The target is TcrX, a putative transcriptional regulatory protein from Planctomycetes bacterium Pla133; the sequence here may be a single domain of it. Its site combines helices and neighbouring loops, with nonpolar side chains lying among charged ones.

Target sequence: MLCSSGKEAPSASLEEIAMNAESDGGLGLIFVVDDEPMICELAVMALGRKGYQVEVASSVPEALERFKLLSSRLAAVIVDKNLPGSNGIDLIDTFRLTVPDLPALLISGELMTGDGSFTGPTAVVGKPFRLEELSATLAEVIARRGR

The starting design is a helical minibinder of 63 residues: SFELFYNQALRFLKDEKKKAKNEEEFKKDFEDIMSLLKDAFKLRGLSEEYKEFYRRLYEEFFG

Predicted structure:
């Protein structure tokens, strides 16, 4: 908070500002879990350009801890299928114990034939991925929430 | 470190080149990716280091 000069007219309530942000441009908070720093950097920058806020974790223990803080605010997660000592699908299932309809985008280095075994809205993107494919698939899976 | 990050970027871009349908599409993808990484370097105060990073990768694929 700052009493910065000329910040803004006090005509709008905090509720109105929050509503406008959600209706006008905020695409939501995305939580990215991948142990490769370059992939995390690309996701942060690419999704940021599209209007998302992005948080990252580079390991399963870090992801579980940060999820406790983020879960009520998340629009979606992006999880690498192959994490050190773990399976990204299992991590998504764990997150969904708290947020059952959490949209999830799984990043895989192998071609996957989705067979509908996922418990909530899920999409798969191959690695390497084109940046437009990542963002378009993310938006698609978010749109499936509640359907 | 710089060299670890460089090698990760090199590997990613080599795979992107295989996925691109032609050289013009790959060059566009390359520049889009570099633009994002430029911003990431800038946020860390590494704008000068980005110049060498870009130069080495560009030479690798187009030099």
């Amino acid at each position: 908070m700052l009493c910065s000069s000329g910040k803004e007219a006090p005509s709008a309530s905090l509720e109105e500002i929050a509503m406008n942000a959600e209706s006008d441009g905020g695409l939501g908070l995305i939580f990215v879990v991948d142990d490769e720093p370059m992939i995390c950097e690309l996701a942060v920058m690419a999704l940021g350009r599209k209007g998302y806020q992005v948080e990252v974790a580079s390991s399963v223990p870090e992801a579980l801890e940060r999820f406790k803080l983020l879960s009520s605010r998340l629009a979606a997660v992006i999880v690498d299928k192959n994490l050190p000592g773990s399976n990204g699908i299992d991590l998504i299932d764990t997150f969904r114990l708290t947020v059952p309809d959490l949209p999830a985008l799984l990043i895989s280095g192998e071609l996957m034939t989705g067979d509908g075994s996922f418990t909530g809205p899920t999409a798969v993107v191959g690695k390497p991925f084109r940046l437009e494919e990542l963002s378009a698939t993310l938006a698609e899976v978010i749109a499936r929430r509640g359907r | 470190s710089f060299e670890l990050f460089y090698n990760q970027a090199l590997r990613f871009l080599k795979d992107e080149k295989k996925k691109a349908k032609n050289e013009e599409e790959f060059k566009k993808d390359f520049e889009d990716i570099m633009s994002l990484l430029k911003d990431a370097f800038k946020l860390r105060g590494l704008s000068e280091e980005y110049k060498e990073f870009y130069r080495r990768l560009y030479e690798e694929f187009f030099g």

Every structure and affinity change below is a prediction, with no experimental measurement behind it. Each variant is built on, and compared with, the current lead, meaning the best design so far.

Q: What does p.Ala9Thr do in the binder's first helix?

A: It is expected to reduce affinity. Ala9 just grazes target Met38, and with threonine the model finds no reliable binding arrangement. A branched, polar side chain may fit poorly here, though that is an inference. The starting design stays the current lead.

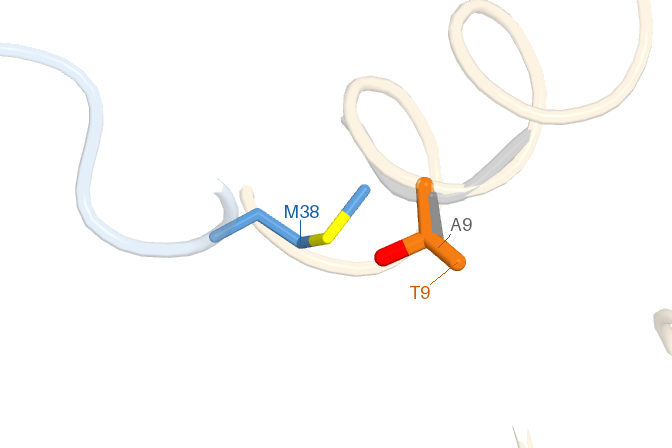
Close-up of p.Ala9Thr by target Met38, with the variant laid onto the earlier pose; in close-ups the old side chain is gray, the new one orange and the target's residues blue. Dashes in these pictures mark polar contacts in a single prediction; the description keeps to bonds found in a majority of the models.

Q: How does p.Leu36Val fare in the second helix?

A: This variant is expected to reduce affinity and is dropped. Leu36 nestles among target Leu42, Met45, Ala46, Arg49 and Leu131. The valine variant cannot be placed with confidence, so we cannot tell which of those contacts, if any, the shorter side chain gives up.

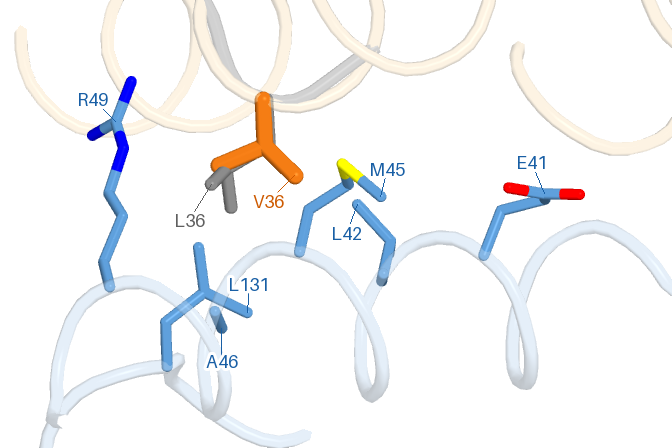
The p.Leu36Val variant laid onto the earlier pose, with target Leu42, Met45, Ala46, Arg49 and Leu131.

Q: What about p.Asp15Asn/p.Ile33Val, one edit in each of the first two helices?

A: Affinity is expected to stay about the same. Asp15 rests against target Pro128, whereas Asn15 has no lasting partner. Ile33 brushes target Leu42 and Leu131, and the smaller valine brushes only Leu42. These contacts seem to contribute little at this stage, and neither edit is kept.

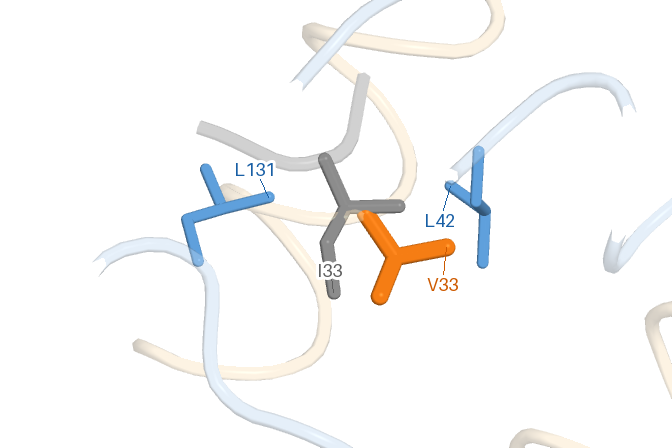
Close-up of p.Ile33Val near target Leu42 and Leu131.

Q: What comes of lengthening an acidic side chain in the second helix with p.Asp32Glu?

A: The edit is expected to enhance affinity greatly. Asp32 makes no consistent contact, while glutamate, one methylene longer, just reaches target Leu131. Binder Leu37 also settles against target Met38. Those additions are small for such a gain, so glutamate's greater preference for helices may contribute. This variant becomes the current lead.

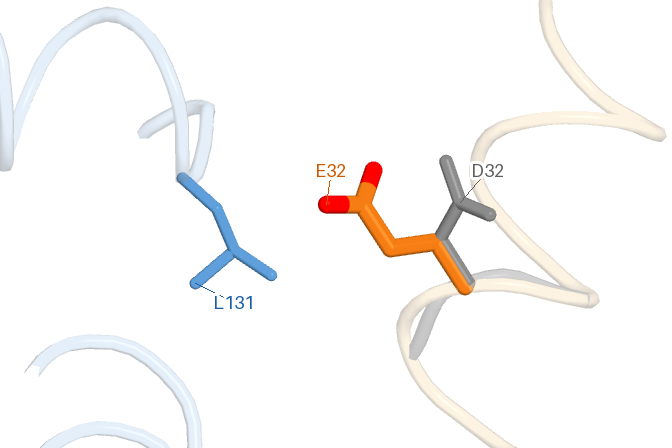
Close-up of p.Asp32Glu and target Leu131, with the old binder laid onto the new pose.

Q: What happens when p.Phe2Tyr adds a hydroxyl near the binder's N-terminus?

A: It is expected to reduce affinity sharply, and Phe2 stays. In the current lead, Phe2 has no persistent contact with the target, yet the tyrosine variant has no dependable docked position. The contacts do not explain this result.

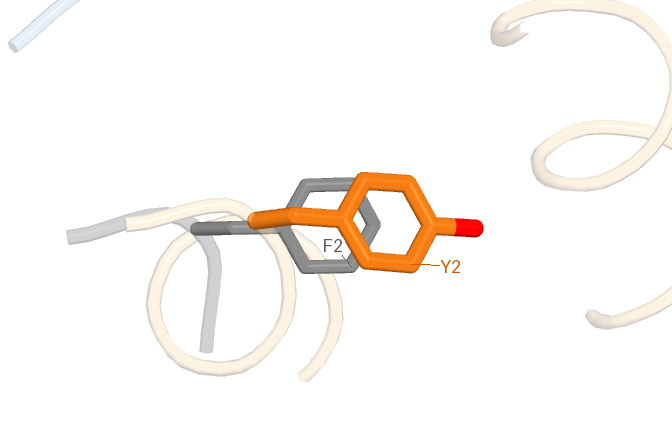
Close-up of p.Phe2Tyr, with no target residue near enough to draw.

Q: How does the first helix respond to p.Gln8Glu?

A: This swap is expected to reduce affinity substantially, so it is discarded. Gln8 lies against target Glu36 and Met38 and hydrogen-bonds to the Met38 backbone; Glu8 merely skims Met38. Binder Phe5 also loses target Pro37, and binder Phe12 loses target Phe129. Glutamate lacks glutamine's hydrogen-bond donor and brings negative charge close to target Glu36, either of which could loosen the helix's hold.

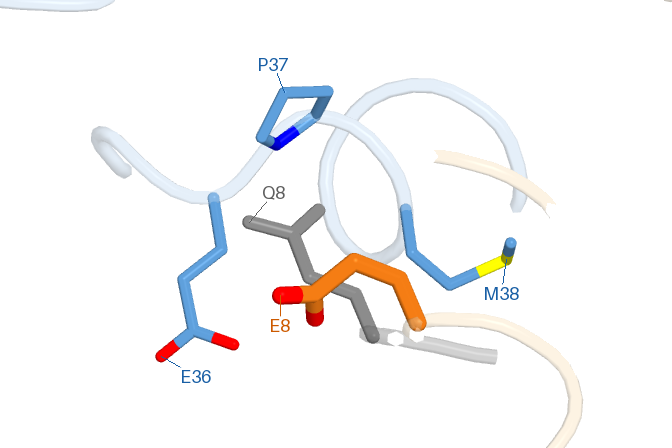
Close-up of p.Gln8Glu with target Glu36, Pro37 and Met38.

Q: What is the effect of p.Ala40Leu in the second helix?

A: It is expected to reduce affinity by a wide margin. Ala40 sits against target Glu41 and Met45, and the leucine variant yields no trustworthy complex. Alanine's methyl group probably fills the available space, leaving little room for more. The current lead keeps it.

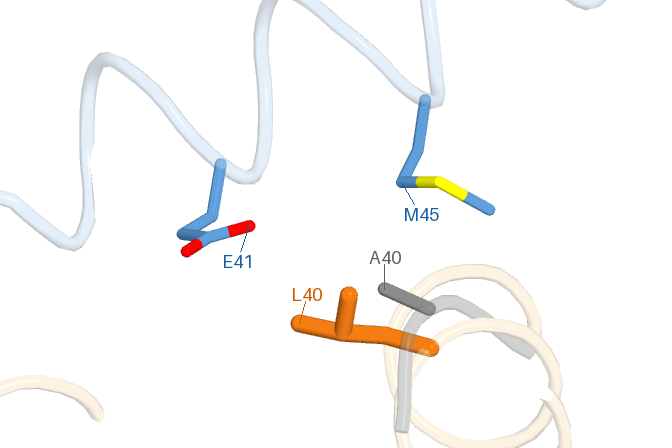
Close-up of p.Ala40Leu beside target Glu41 and Met45.

Q: What does p.Leu36Val do now that the binder carries Glu32?

A: This time affinity is expected to remain much the same. Val36 keeps leucine's partners, target Leu42, Met45, Ala46, Arg49 and Leu131. Binder Phe12 gains target Pro128, while binder Leu37 loses target Met38. Glu32 may steady the complex enough to tolerate the smaller side chain, showing how an edit's effect can depend on its background. Leu36 is retained.

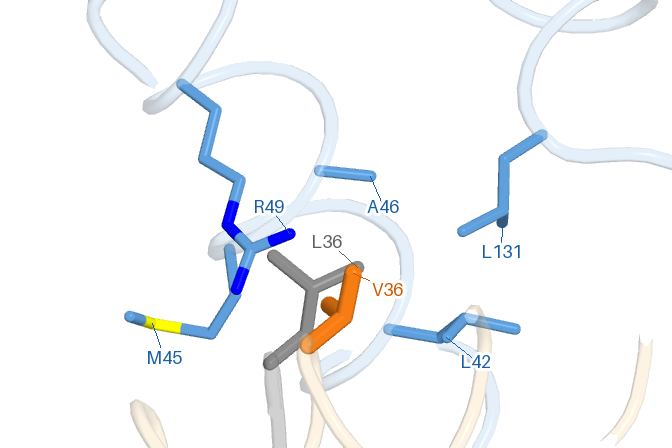
Close-up of p.Leu36Val among target Leu42, Met45, Ala46, Arg49 and Leu131.

Q: Moving to the third helix, how does p.Leu46Tyr compare?

A: It is expected to leave affinity roughly unchanged. Leu46 has no regular partner on the target, while the longer tyrosine reaches target Lys7. Touching a flexible loop side chain apparently adds little, and the edit is not carried forward.

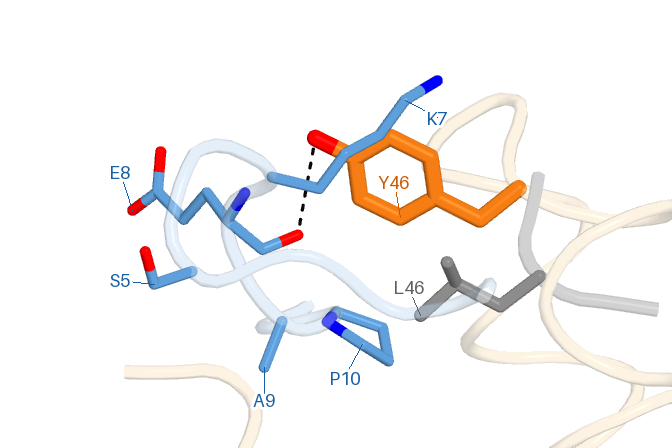
Close-up of p.Leu46Tyr with target Ser5, Lys7, Glu8, Ala9 and Pro10.

Q: What follows from p.Phe12Tyr in the middle of the first helix?

A: Little change in affinity is expected. Both rings lie against target Met38, Ile39 and Leu42. Where phenylalanine also leans on target Phe129, tyrosine hydrogen-bonds to that residue's backbone. The trade looks about even, so the current lead stands.

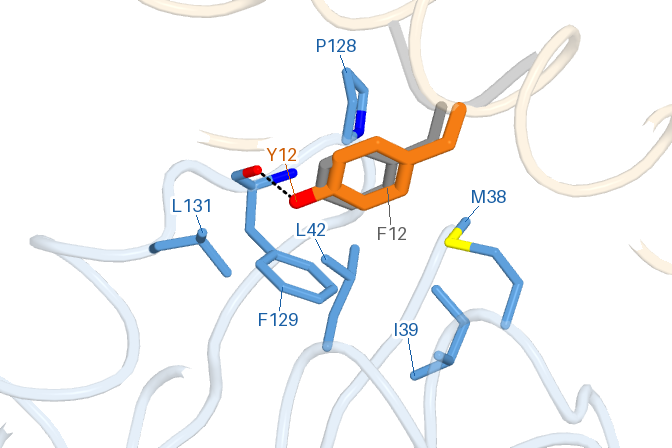
Close-up of p.Phe12Tyr with target Met38, Ile39, Leu42, Pro128, Phe129 and Leu131.

Q: And what of p.Phe12Asn/p.Ala40Glu?

A: Together these edits are expected to reduce affinity severely, and both are dropped. The model can no longer settle on a bound arrangement. Asparagine removes the ring that covers target Met38, Ile39, Leu42 and Phe129, while glutamate puts a larger, acidic group where Ala40 meets target Glu41 and Met45. Either could be responsible.

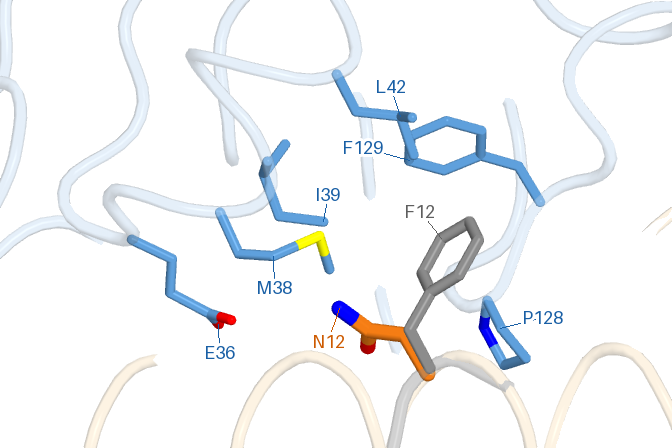
The p.Phe12Asn edit, with the variant laid onto the earlier pose, near target Met38, Ile39, Leu42 and Phe129.

Q: How does p.Lys19Arg, an exchange of basic residues late in the first helix, turn out?

A: It is expected to reduce affinity markedly. Like lysine, arginine touches target Pro128 and hydrogen-bonds to its backbone. Binder Phe12, however, trades target Phe129 for Pro128. The bulkier tip may nudge the helix, but the contacts do little to explain so large a loss. Lys19 stays.

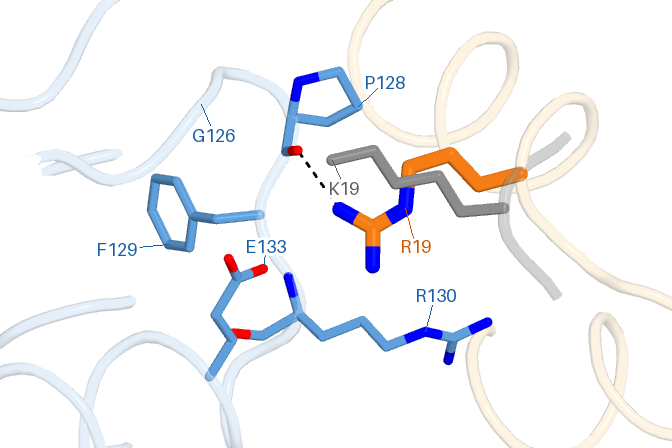
Close-up of p.Lys19Arg with target Pro128, Phe129, Arg130 and Glu133.

Q: What results from replacing two charged residues through p.Glu16Leu/p.Arg44His?

A: The pair is expected to enhance affinity strongly. In the first helix, Glu16 only grazes target Pro128, Phe129 and Arg130, whereas Leu16 presses against Pro128. In the second, Arg44's salt bridge to target Glu41 gives way to His44 resting on target Pro10. Binder Phe12 gains target Pro128 and binder Ile33 firms up against target Leu131, though binder Leu37 leaves target Met38.

Proline rings offer nonpolar surface, and covering them plausibly outweighs the lost salt bridge. Neither edit can be credited alone, and both enter the new current lead.

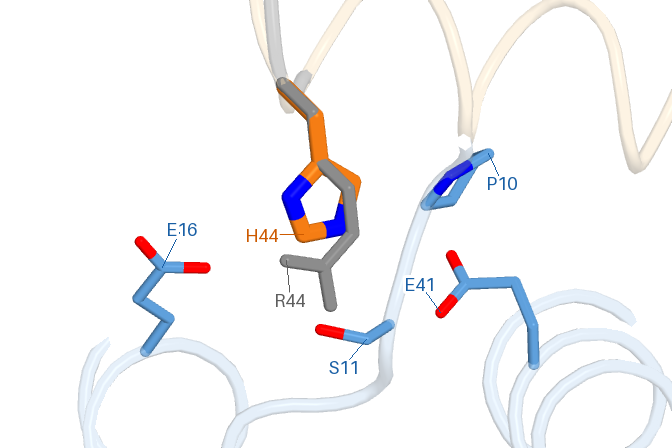
Close-up of p.Arg44His with target Pro10, Ser11, Glu16 and Glu41, the old binder laid onto the new pose.

Q: Where does p.Lys19Val/p.Ala40Arg take the design?

A: It is expected to reduce affinity considerably and is set aside. Lys19 hydrogen-bonds to the target's Pro128 backbone and pairs with target Glu133; valine can do neither. Arg40 gains a salt bridge to target Glu41 and a hydrogen bond to the target's Pro10 backbone. Yet binder Ser35 loses its backbone hydrogen bond with target Arg49, and binder Leu36 loses target Leu131. Arginine's bulk may displace the second helix, although the two edits' effects cannot be separated.

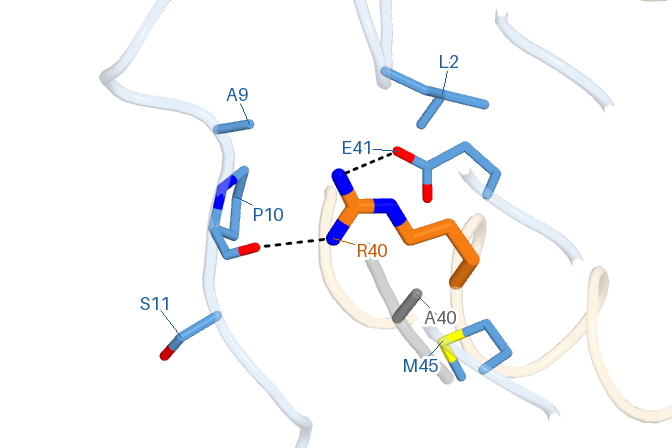
Close-up of p.Ala40Arg with target Pro10, Glu41 and Met45.

Q: How do the first two helices take p.Phe5Lys/p.Leu36Met?

A: These edits are expected to reduce affinity steeply, so neither is adopted. Phe5 spans target Ala9, Pro10, Pro37, Met38 and Glu41, but Lys5 meets only target Met1. Met36 keeps most of leucine's partners while losing target Leu42. The binder shifts, separating its Ala9 from target Met38 and its Glu25 side chain from snug contact with target Arg130. Losing the broad aromatic ring is a plausible cause, but methionine may share the blame.

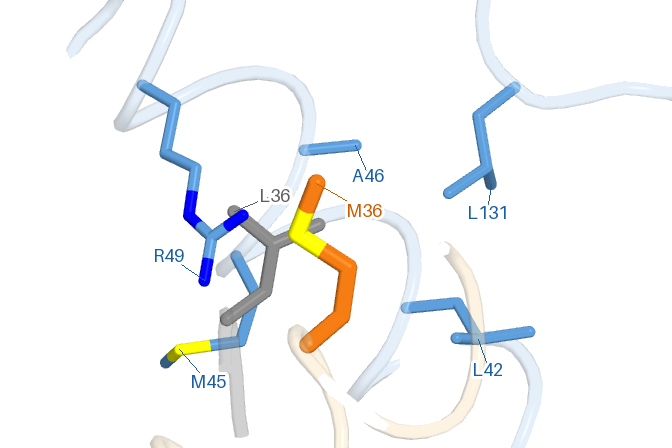
Close-up of p.Leu36Met with target Leu42, Met45, Ala46, Arg49 and Leu131.

Q: What does reversing a charge in the third helix with p.Glu52Lys do?

A: Affinity is expected to hold about level. Glu52's faint contact with target Lys7 disappears, and binder His44 picks up a hydrogen bond to target Glu41. Position 52 seems too peripheral for its charge to matter much. The current lead is unchanged.

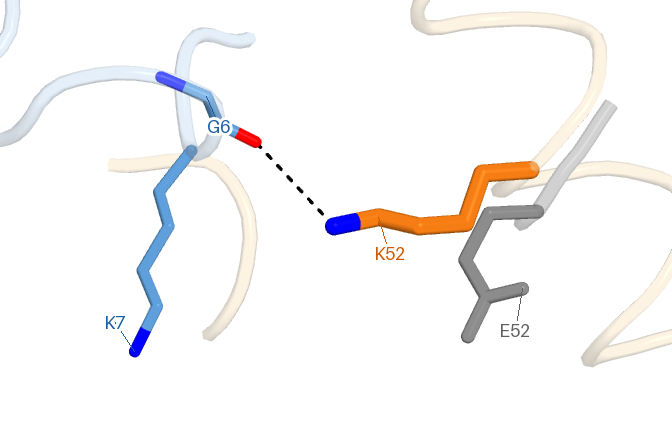
Close-up of p.Glu52Lys near target Gly6 and Lys7.

Q: What is the outcome of p.Asp29Gln/p.Ile33Trp, both in the second helix?

A: The combination is expected to reduce affinity heavily and is not kept. Gln29 still touches target Arg130 but cannot form aspartate's salt bridge. Trp33 retains isoleucine's partners, target Leu42 and Leu131, and extends to target Phe129 and Arg130. Meanwhile, binder Glu25 loses its salt bridge to that arginine, and binder Leu36 loses target Leu42. Lost charge pairing, crowding by tryptophan, or both could account for the drop.

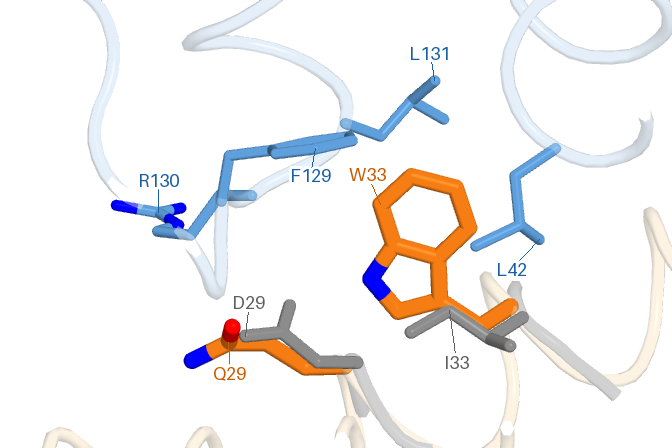
Close-up of p.Asp29Gln/p.Ile33Trp with target Leu42, Phe129, Arg130 and Leu131.

The best design overall carries p.Glu16Leu/p.Asp32Glu/p.Arg44His. These edits are expected to enhance affinity greatly over the start, and the interface is modelled with confidence.

Final sequence: SFELFYNQALRFLKDLKKKAKNEEEFKKDFEEIMSLLKDAFKLHGLSEEYKEFYRRLYEEFFG

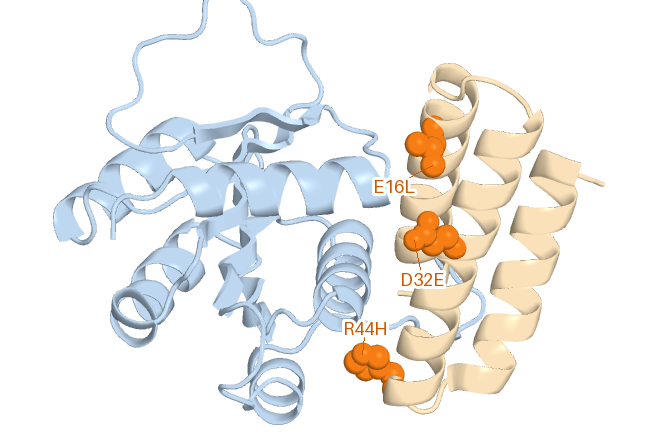
The whole final complex, with the target pale blue, the binder pale orange and side chains that differ from the start as orange spheres.

For this target, the predictions favor a nonpolar core supplied by two helices. Binder position 12 suits an aromatic ring, phenylalanine or tyrosine, over target Met38, Ile39 and Leu42. Phe5 covers target Pro10 and Pro37, while Ile33 and Leu36 meet target Leu42 and Leu131; valine at 36 is tolerated only in the Glu32 background. Glutamate is preferred to aspartate at 32, and Leu16 and His44 are favored as a pair, against target Pro128 and Pro10.

Around that core, the models favor specific polar partners: binder Gln8 for the target's Met38 backbone, Lys19 for target Pro128 and Glu133, Glu25 and Asp29 for target Arg130, and Ser35 and Asp39 for target Arg49, although these last two were never edited.

They argue against enlarging binder Ala9 or Ala40, and against tyrosine at 2, glutamate at 8 or arginine at 19. Removing the rings at 5 or 12 and placing tryptophan at 33 also look risky, though each was tried only alongside another edit. The third-helix edits at 46 and 52 make little predicted difference.